# Side-chain replacements in a minibinder against *Streptomyces* pyridoxamine 5'-phosphate oxidase

The target, pyridoxamine 5'-phosphate oxidase: MFQNDAFRALDRQECLRLLAKVPVGRVVYTRQALPAVLPINFALDTDASVLLHTSPDSDLVRAIDGVVVAFEADEFDAATRSGWSVVVTGRATLVTDPVENERLSQIGPSSWMPLRDPVFVRIESEMVTGRELRGTRATR

The starting binder, 74 residues long: SELEEERDRLVEALAQLIDTDFILRPMLFENAGDEEKQEEIRTARRKTLFAFTATLKAIAEVLDAMKKEAEENN

The two are predicted to dock like this:
Amino acid sequence: MFQNDAFRALDRQECLRLLAKVPVGRVVYTRQALPAVLPINFALDTDASVLLHTSPDSDLVRAIDGVVVAFEADEFDAATRSGWSVVVTGRATLVTDPVENERLSQIGPSSWMPLRDPVFVRIESEMVTGRELRGTRATR
Amino acid sequence: SELEEERDRLVEALAQLIDTDFILRPMLFENAGDEEKQEEIRTARRKTLFAFTATLKAIAEVLDAMKKEAEENN
């Protein structure tokens, strides 16, 4: 028998704090009218935008540059059915300014996979939506 | 405004799709070894993903419309 509501909306500050706790998320976008999901390393910039570090030749860059996408990150404990999910919705753009590229190279996300001539993509944090799932069992 | 209300409705729809996927995830563990049930769950997750990307497209259209309206009012 449940004691509490299973889901709680998170405000922007809570969402951003949670995003900072994990190194990997997923870009959700459209490719040829079909949904695509790509797991990818990320970090937050000082303006709370999402930074991706990826291959310039990837289908990802071609598909999302200039396009509104979602970026989702989460932590989920299946045993307790608890965790959180945060979605950043905003326009993705390829970082082309050399000054920005140098700055991001010093502080931006590391890739867990080797990349050849990597580039940065920025997703604006125009809209940030977060949900917390609390465990469904009451303590006894 | 009408556009802001539509944006807010679409953001709430996106949030409900997140909730749906959270419910579906543990079911993959709970039904490990049952391939028929596993495929049912994967099918539901794919449908949720399709709804998610359709909602994103709608949000993008509303955001573009709001930007255009703001430019016309200046």
């Amino acid at each position: 028998m449940f004691q509490n509501d299973a889901f709680r909306a998170l405000d922007r500050q809570e969402c951003l704090r949670l995003l900072a706790k994990v190194p990997v998320g997923r870009v959700v976008y459209t490719r040829q009218a079909l949904p695509a999901v790509l797991p990818i390393n990320f970090a937050l910039d000082t303006d709370a935008s999402v930074l991706l570090h990826t291959s310039p030749d990837s289908d990802l860059v071609r598909a999302i540059d200039g396009v509104v996408v979602a970026f989702e990150a989460d932590e989920f404990d299946a045993a307790t059915r608890s965790g959180w999910s945060v979605v950043v919705t905003g326009r993705a753009t390829l970082v082309t300014d050399p000054v920005e590229n140098e700055r991001l190279s010093q502080i931006g996300p590391s890739s867990w996979m080797p990349l050849r001539d990597p580039v940065f993509v920025r997703i604006e944090s125009e809209m940030v939506t977060g949900r917390e799932l609390r465990g469904t069992r009451a303590t006894r | 405004s009408e556009l802001e209300e539509e944006r807010d409705r679409l953001v709430e729809a996106l949030a409900q799709l997140i909730d749906t996927d959270f419910i579906l995830r543990p079911m993959l563990f709970e039904n490990a070894g049952d391939e028929e049930k596993q495929e049912e769950i994967r099918t539901a997750r794919r449908k949720t993903l399709f709804a998610f990307t359709a909602t994103l497209k709608a949000i993008a259209e509303v955001l573009d419309a709001m930007k255009k309206e703001a430019e016309e009012n200046n």

The binder lays two helices across a surface made mostly of β-strands. There the target offers hydrophobic side chains, including Val28, Pro35, Phe76, Val87 and Met127, alongside charged ones such as Glu72, Asp74 and Arg131.

Nothing here has been measured; every structure and outcome is a prediction. Each variant is made from the best design so far and compared with it.

## Leucine in place of Ala60

Ala60, on the binder's second helix, rests against the target's Val68. With leucine here, predicted affinity falls steeply, so alanine stays. The model cannot place this variant reliably, but the helix probably lies too close to the strand to admit a bulky side chain.

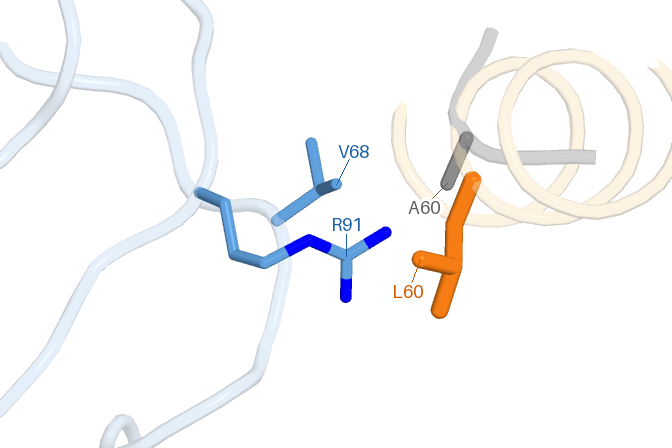
Leucine (orange) in place of Ala60 (gray), with the target's Val68 and Arg91 in blue. Here and below, any dashes link polar atoms that lie close in one sampled model; the description keeps to bonds found in a majority of the models.

## Lysine in place of Leu49

Leu49, also on the second helix, touches the target's Pro35 and Val37. The lysine variant is predicted to bind more weakly and is set aside. Its contacts are uncertain, though a charged amine would be poorly compensated for losing water against this nonpolar patch.

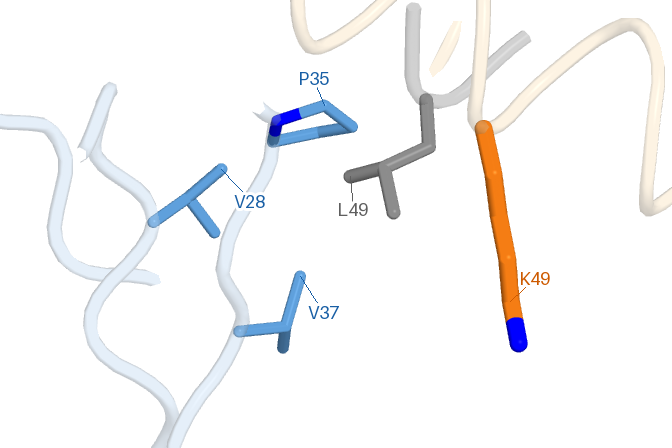
Lysine in place of Leu49, near the target's Val28, Pro35 and Val37.

## Serine in place of Leu56

Two turns along, Leu56 covers the target's Val69 and Ala70. Serine makes the design less likely to bind, by the model, and leucine is retained. No dependable structure emerges; presumably a short, polar side chain buries too little of this hydrophobic surface.

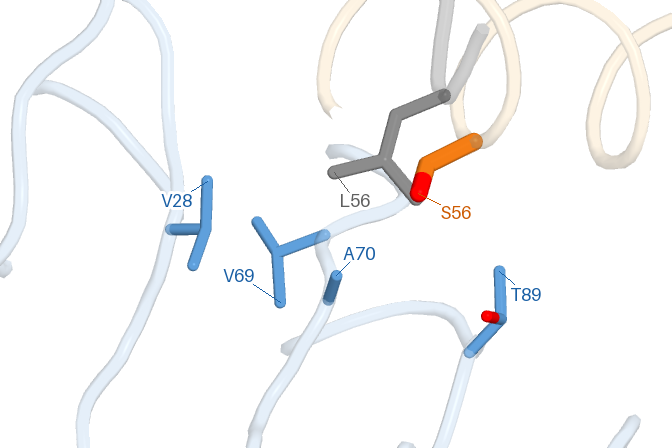
Serine in place of Leu56, with the target's Val28, Val69, Ala70 and Thr89.

## Glutamine in place of Arg25

On the first helix, Arg25 forms salt bridges with the target's Glu72 and Asp74. Glutamine brings a predicted loss and is not kept. The variant's placement is unresolved, but a shorter, neutral amide cannot balance those carboxylates, which is the likely cost.

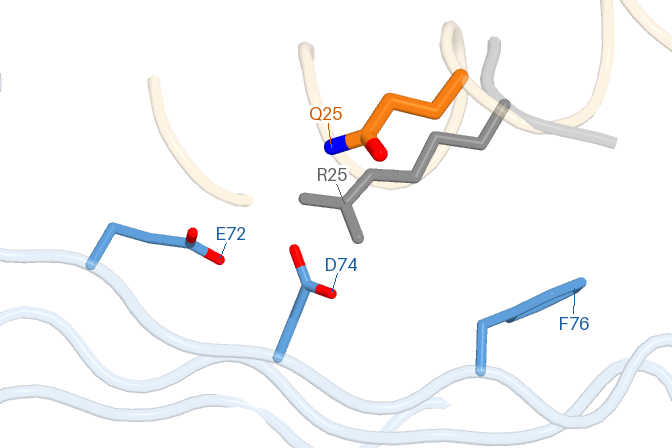
Glutamine in place of Arg25, beside the target's Glu72, Asp74 and Phe76.

## Arginine in place of Phe50

Phe50 reaches from the second helix to the target's Leu34 and Pro35. Predicted affinity decreases with arginine, so phenylalanine remains. There is no trustworthy complex to inspect. Aromatic rings sit well against proline and leucine, and a flexible, charged chain is plausibly a poor substitute.

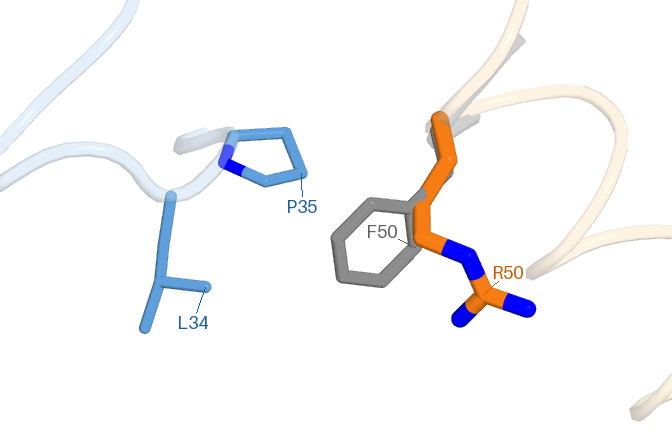
Arginine in place of Phe50, next to the target's Leu34 and Pro35.

## Isoleucine in place of Pro26

Pro26 lies within the first helix, against the target's Phe76. The isoleucine variant is predicted to bind much more tightly and becomes the best design so far.

Ile26 keeps the Phe76 contact and also reaches the target's Arg81. Elsewhere, binder Phe29 meets target Ala79, binder Leu56 leaves target Val69, and binder Lys67 approaches the like-charged target Arg91. Proline lacks the amide hydrogen needed for a helical hydrogen bond, so isoleucine probably steadies the helix as well as adding hydrophobic surface.

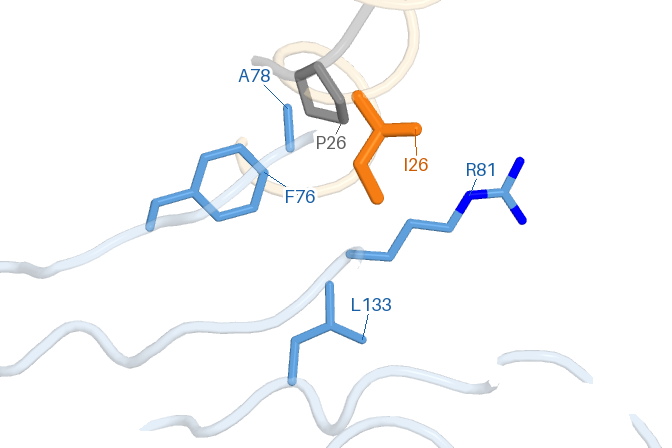
Isoleucine in place of Pro26, with the target's Phe76, Ala78, Arg81 and Leu133.

## Phenylalanine in place of Ile18

Ile18, on the first helix, now contacts the target's Val87 and Arg131. Predicted affinity rises with phenylalanine, and the replacement is carried forward.

The ring spans the target's Val28, Ala70, Glu72 and Val87, suggesting that it fills space isoleucine left open. Its neighbours adjust: binder Glu12 forms a salt bridge with target Arg131, binder Leu14 meets target Thr89, and binder Ala15 shifts from Arg131 to target Thr129. The binder's Phe29 and Phe52 lose touch with the target's Ala79 and Val87, respectively.

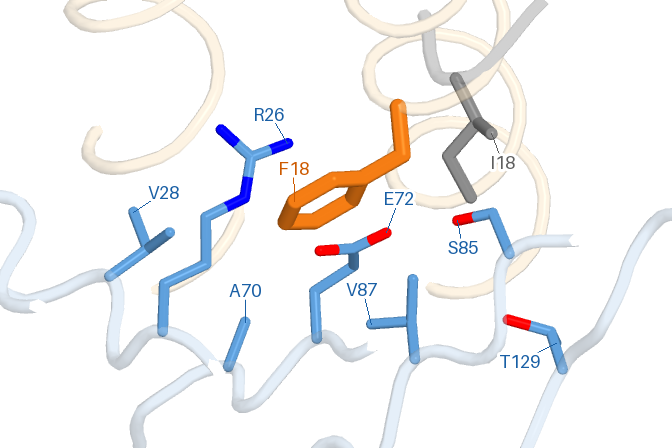
Phenylalanine in place of Ile18, among target residues including Val28, Ala70, Glu72 and Val87.

## Alanine in place of Phe29 and isoleucine in place of Phe52

Phe29, on the first helix, lies against the target's Phe76 and Ala78, while Phe52, on the second, touches its Val28. Together the replacements give a predicted gain, and both join the best design so far.

Ala29 only grazes Ala78, as Ile52 does Val28. Binder Ile23 gains contact with target Leu133, and binder Arg25 gains a salt bridge to target Glu72. The target's Arg26 loses its salt bridge with binder Asp21 and its packing with Arg25, but is also relieved of the nearby positive charge of binder Arg45. Removing bulk may let the helices settle better, although the contacts offer no clear explanation and neither replacement can be credited alone.

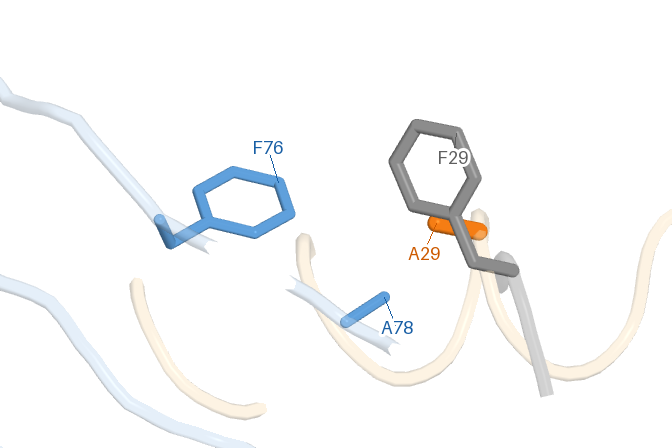
Alanine in place of Phe29, near the target's Phe76 and Ala78.

## Serine in place of Phe22

From the first helix, Phe22 contacts the target's Phe7, Asp74, Phe76, Gly83, Trp84, Ser85 and Leu133. Serine leaves predicted affinity about the same, and phenylalanine stays. Ser22 retains only Phe76, while binder Ile23 picks up target Phe2 and binder Ile52 closes on target Val28. These may compensate, or the ring may contribute less than its footprint suggests.

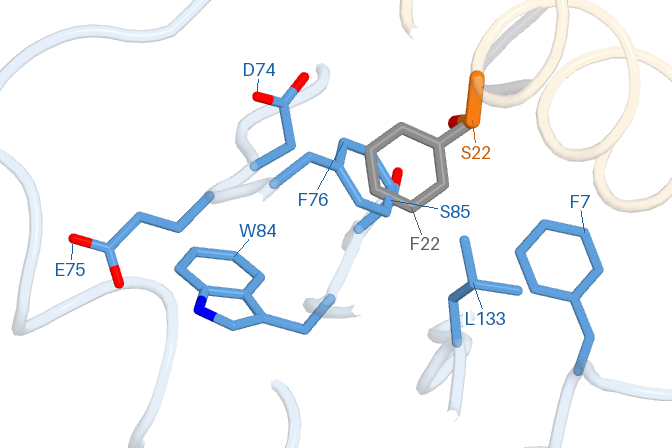
Serine in place of Phe22, with target residues including Phe7, Phe76, Trp84 and Leu133.

## Tyrosine in place of Phe22

Tyrosine adds a hydroxyl to the same ring, beside the target's Phe76 and Trp84. By the model, this variant is about as likely to bind, and it is not adopted. Tyr22 keeps most of the packing and hydrogen-bonds to the backbone of target Glu75 and Trp84, while binder Ile23 loses target Leu133. The new bonds may merely repay the cost of taking the hydroxyl out of water.

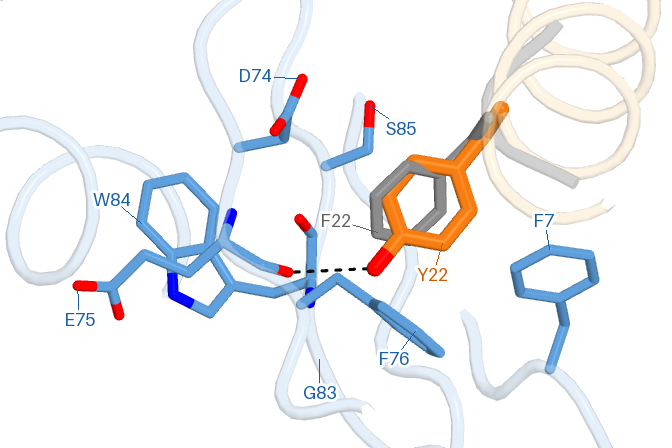
Tyrosine in place of Phe22, with target residues including Glu75, Phe76 and Trp84.

## Tryptophan in place of Val11

Val11, early in the first helix, leans on the target's Met127. Tryptophan causes a large predicted loss, so valine is kept. The model settles on no convincing arrangement; most likely the indole is too big for the space between helix and strand.

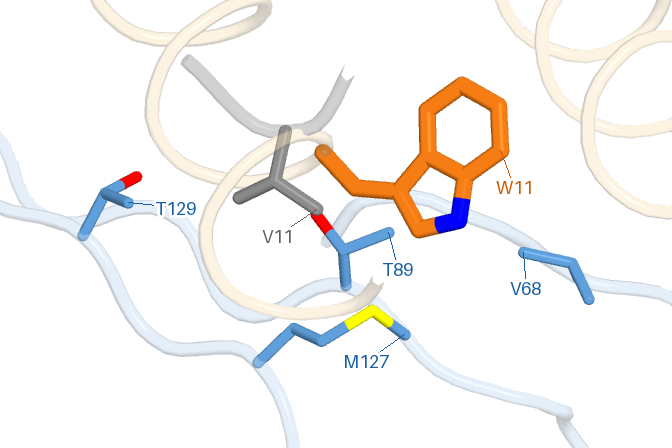
Tryptophan in place of Val11, overlaid on the earlier design's pose, with the target's Val68, Thr89, Met127 and Thr129.

## Lysine in place of Glu30 and glutamate in place of Thr53

Glu30, on the first helix, forms a salt bridge with the target's Arg81, and Thr53, on the second, touches its Pro35. Predicted affinity hardly moves, and neither replacement is carried forward.

Lys30 lies along the target's Ala78 and Arg81 without the salt bridge. Glu53 keeps Pro35 and hydrogen-bonds to target Thr30, and binder Arg25 gains target Phe76. A loss at one position could be offsetting a gain at the other, or both could be neutral.

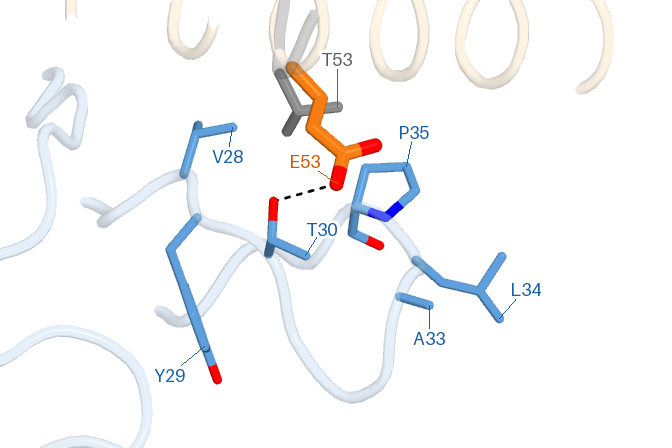
Glutamate in place of Thr53, near target residues including Thr30 and Pro35.

## Alanine in place of Phe22

This replacement removes the ring lying among the target's Phe7, Phe76 and Trp84. The design is predicted to bind about as tightly, and Phe22 remains. Ala22 touches only Phe76, and binder Ile52 again meets target Val28. Taken with serine and tyrosine, this suggests that the interface depends little on the ring.

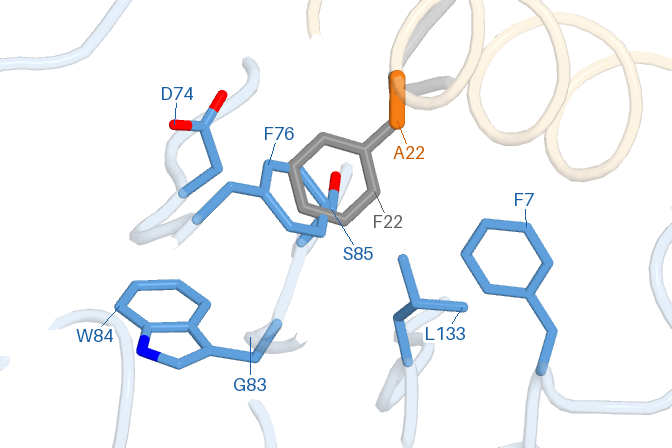
Alanine in place of Phe22, with target residues including Phe7, Phe76 and Trp84.

## Glycine in place of Ala60

Glycine removes the methyl group that meets the target's Val68. There is no appreciable predicted gain or loss, so alanine stays. Gly60 just brushes the target's Val68 and Arg91, and binder Ile23 loses target Leu133. Given the leucine result, being small appears to matter more here than making contact.

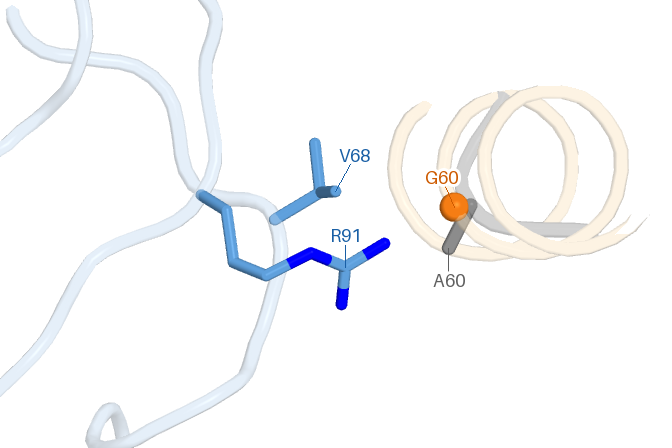
Glycine in place of Ala60, beside the target's Val68 and Arg91.

## Glutamate in place of Asp19

Asp19, on the first helix, touches the target's Phe7 and forms a salt bridge with its Arg131. Predicted affinity holds steady with glutamate, which is not adopted. Both interactions survive, so either acid seems able to reach. The binder's Arg25 and Ile52 gain the target's Phe76 and Val28, respectively, while binder Ile23 loses target Leu133.

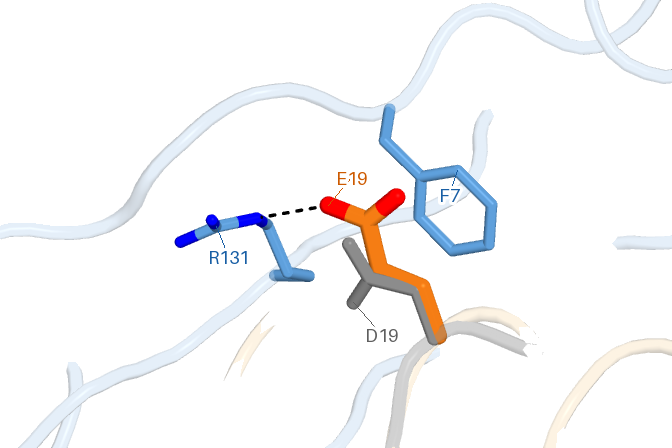
Glutamate in place of Asp19, with the target's Phe7 and Arg131.

## Leucine in place of Ile23

A turn further on, Ile23 sits against the target's Phe7 and Leu133. Leucine makes little difference to predicted affinity, and isoleucine is retained. Leu23 keeps Phe7 and trades Leu133 for target Phe2, while binder Lys57 reaches target Thr30. One hydrophobic contact apparently serves as well as the other.

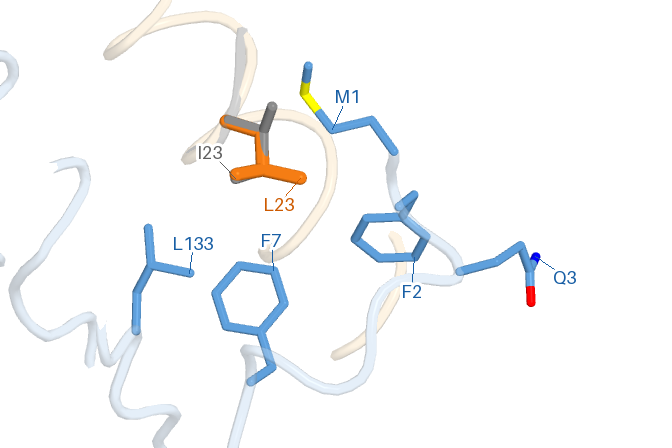
Leucine in place of Ile23, near target residues including Phe2, Phe7 and Leu133.

## The best design and what the target asks of a binder

The best design overall carries Phe18, Ile26, Ala29 and Ile52, and is predicted to bind much more tightly than the start, with a confidently modelled interface.

Its sequence: SELEEERDRLVEALAQLFDTDFILRIMLAENAGDEEKQEEIRTARRKTLFAITATLKAIAEVLDAMKKEAEENN

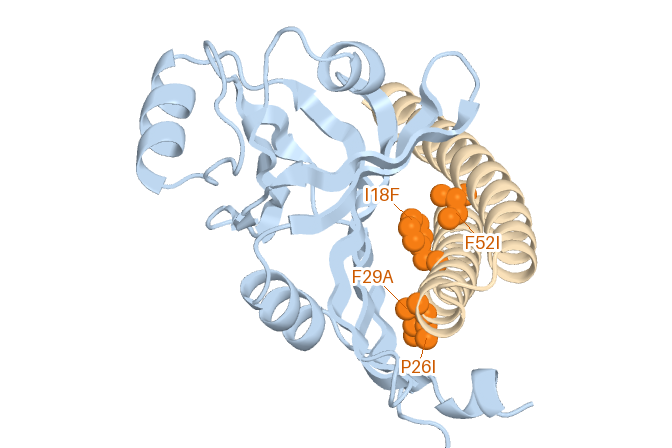
The whole final complex, with the target pale blue, the binder pale orange and side chains that differ from the start as orange spheres.

On the binder's first helix, the predictions favor an aromatic ring at 18, over the target's Val28, Ala70 and Val87, and isoleucine rather than proline at 26, against its Phe76. They also favor arginine at 25, facing the target's Glu72 and Asp74. On the second helix, they favor sizeable hydrophobic side chains at 49, 50 and 56. Smaller residues at binder positions 29 and 52 are preferred as a pair.

Binder position 22 tolerates small and aromatic side chains alike, despite its broad contacts, and 19 and 23 accept conservative replacements. What the predictions argue against is bulk at 11 or 60, positive charge at 49 or 50, a small polar residue at 56, and removing the charge at 25.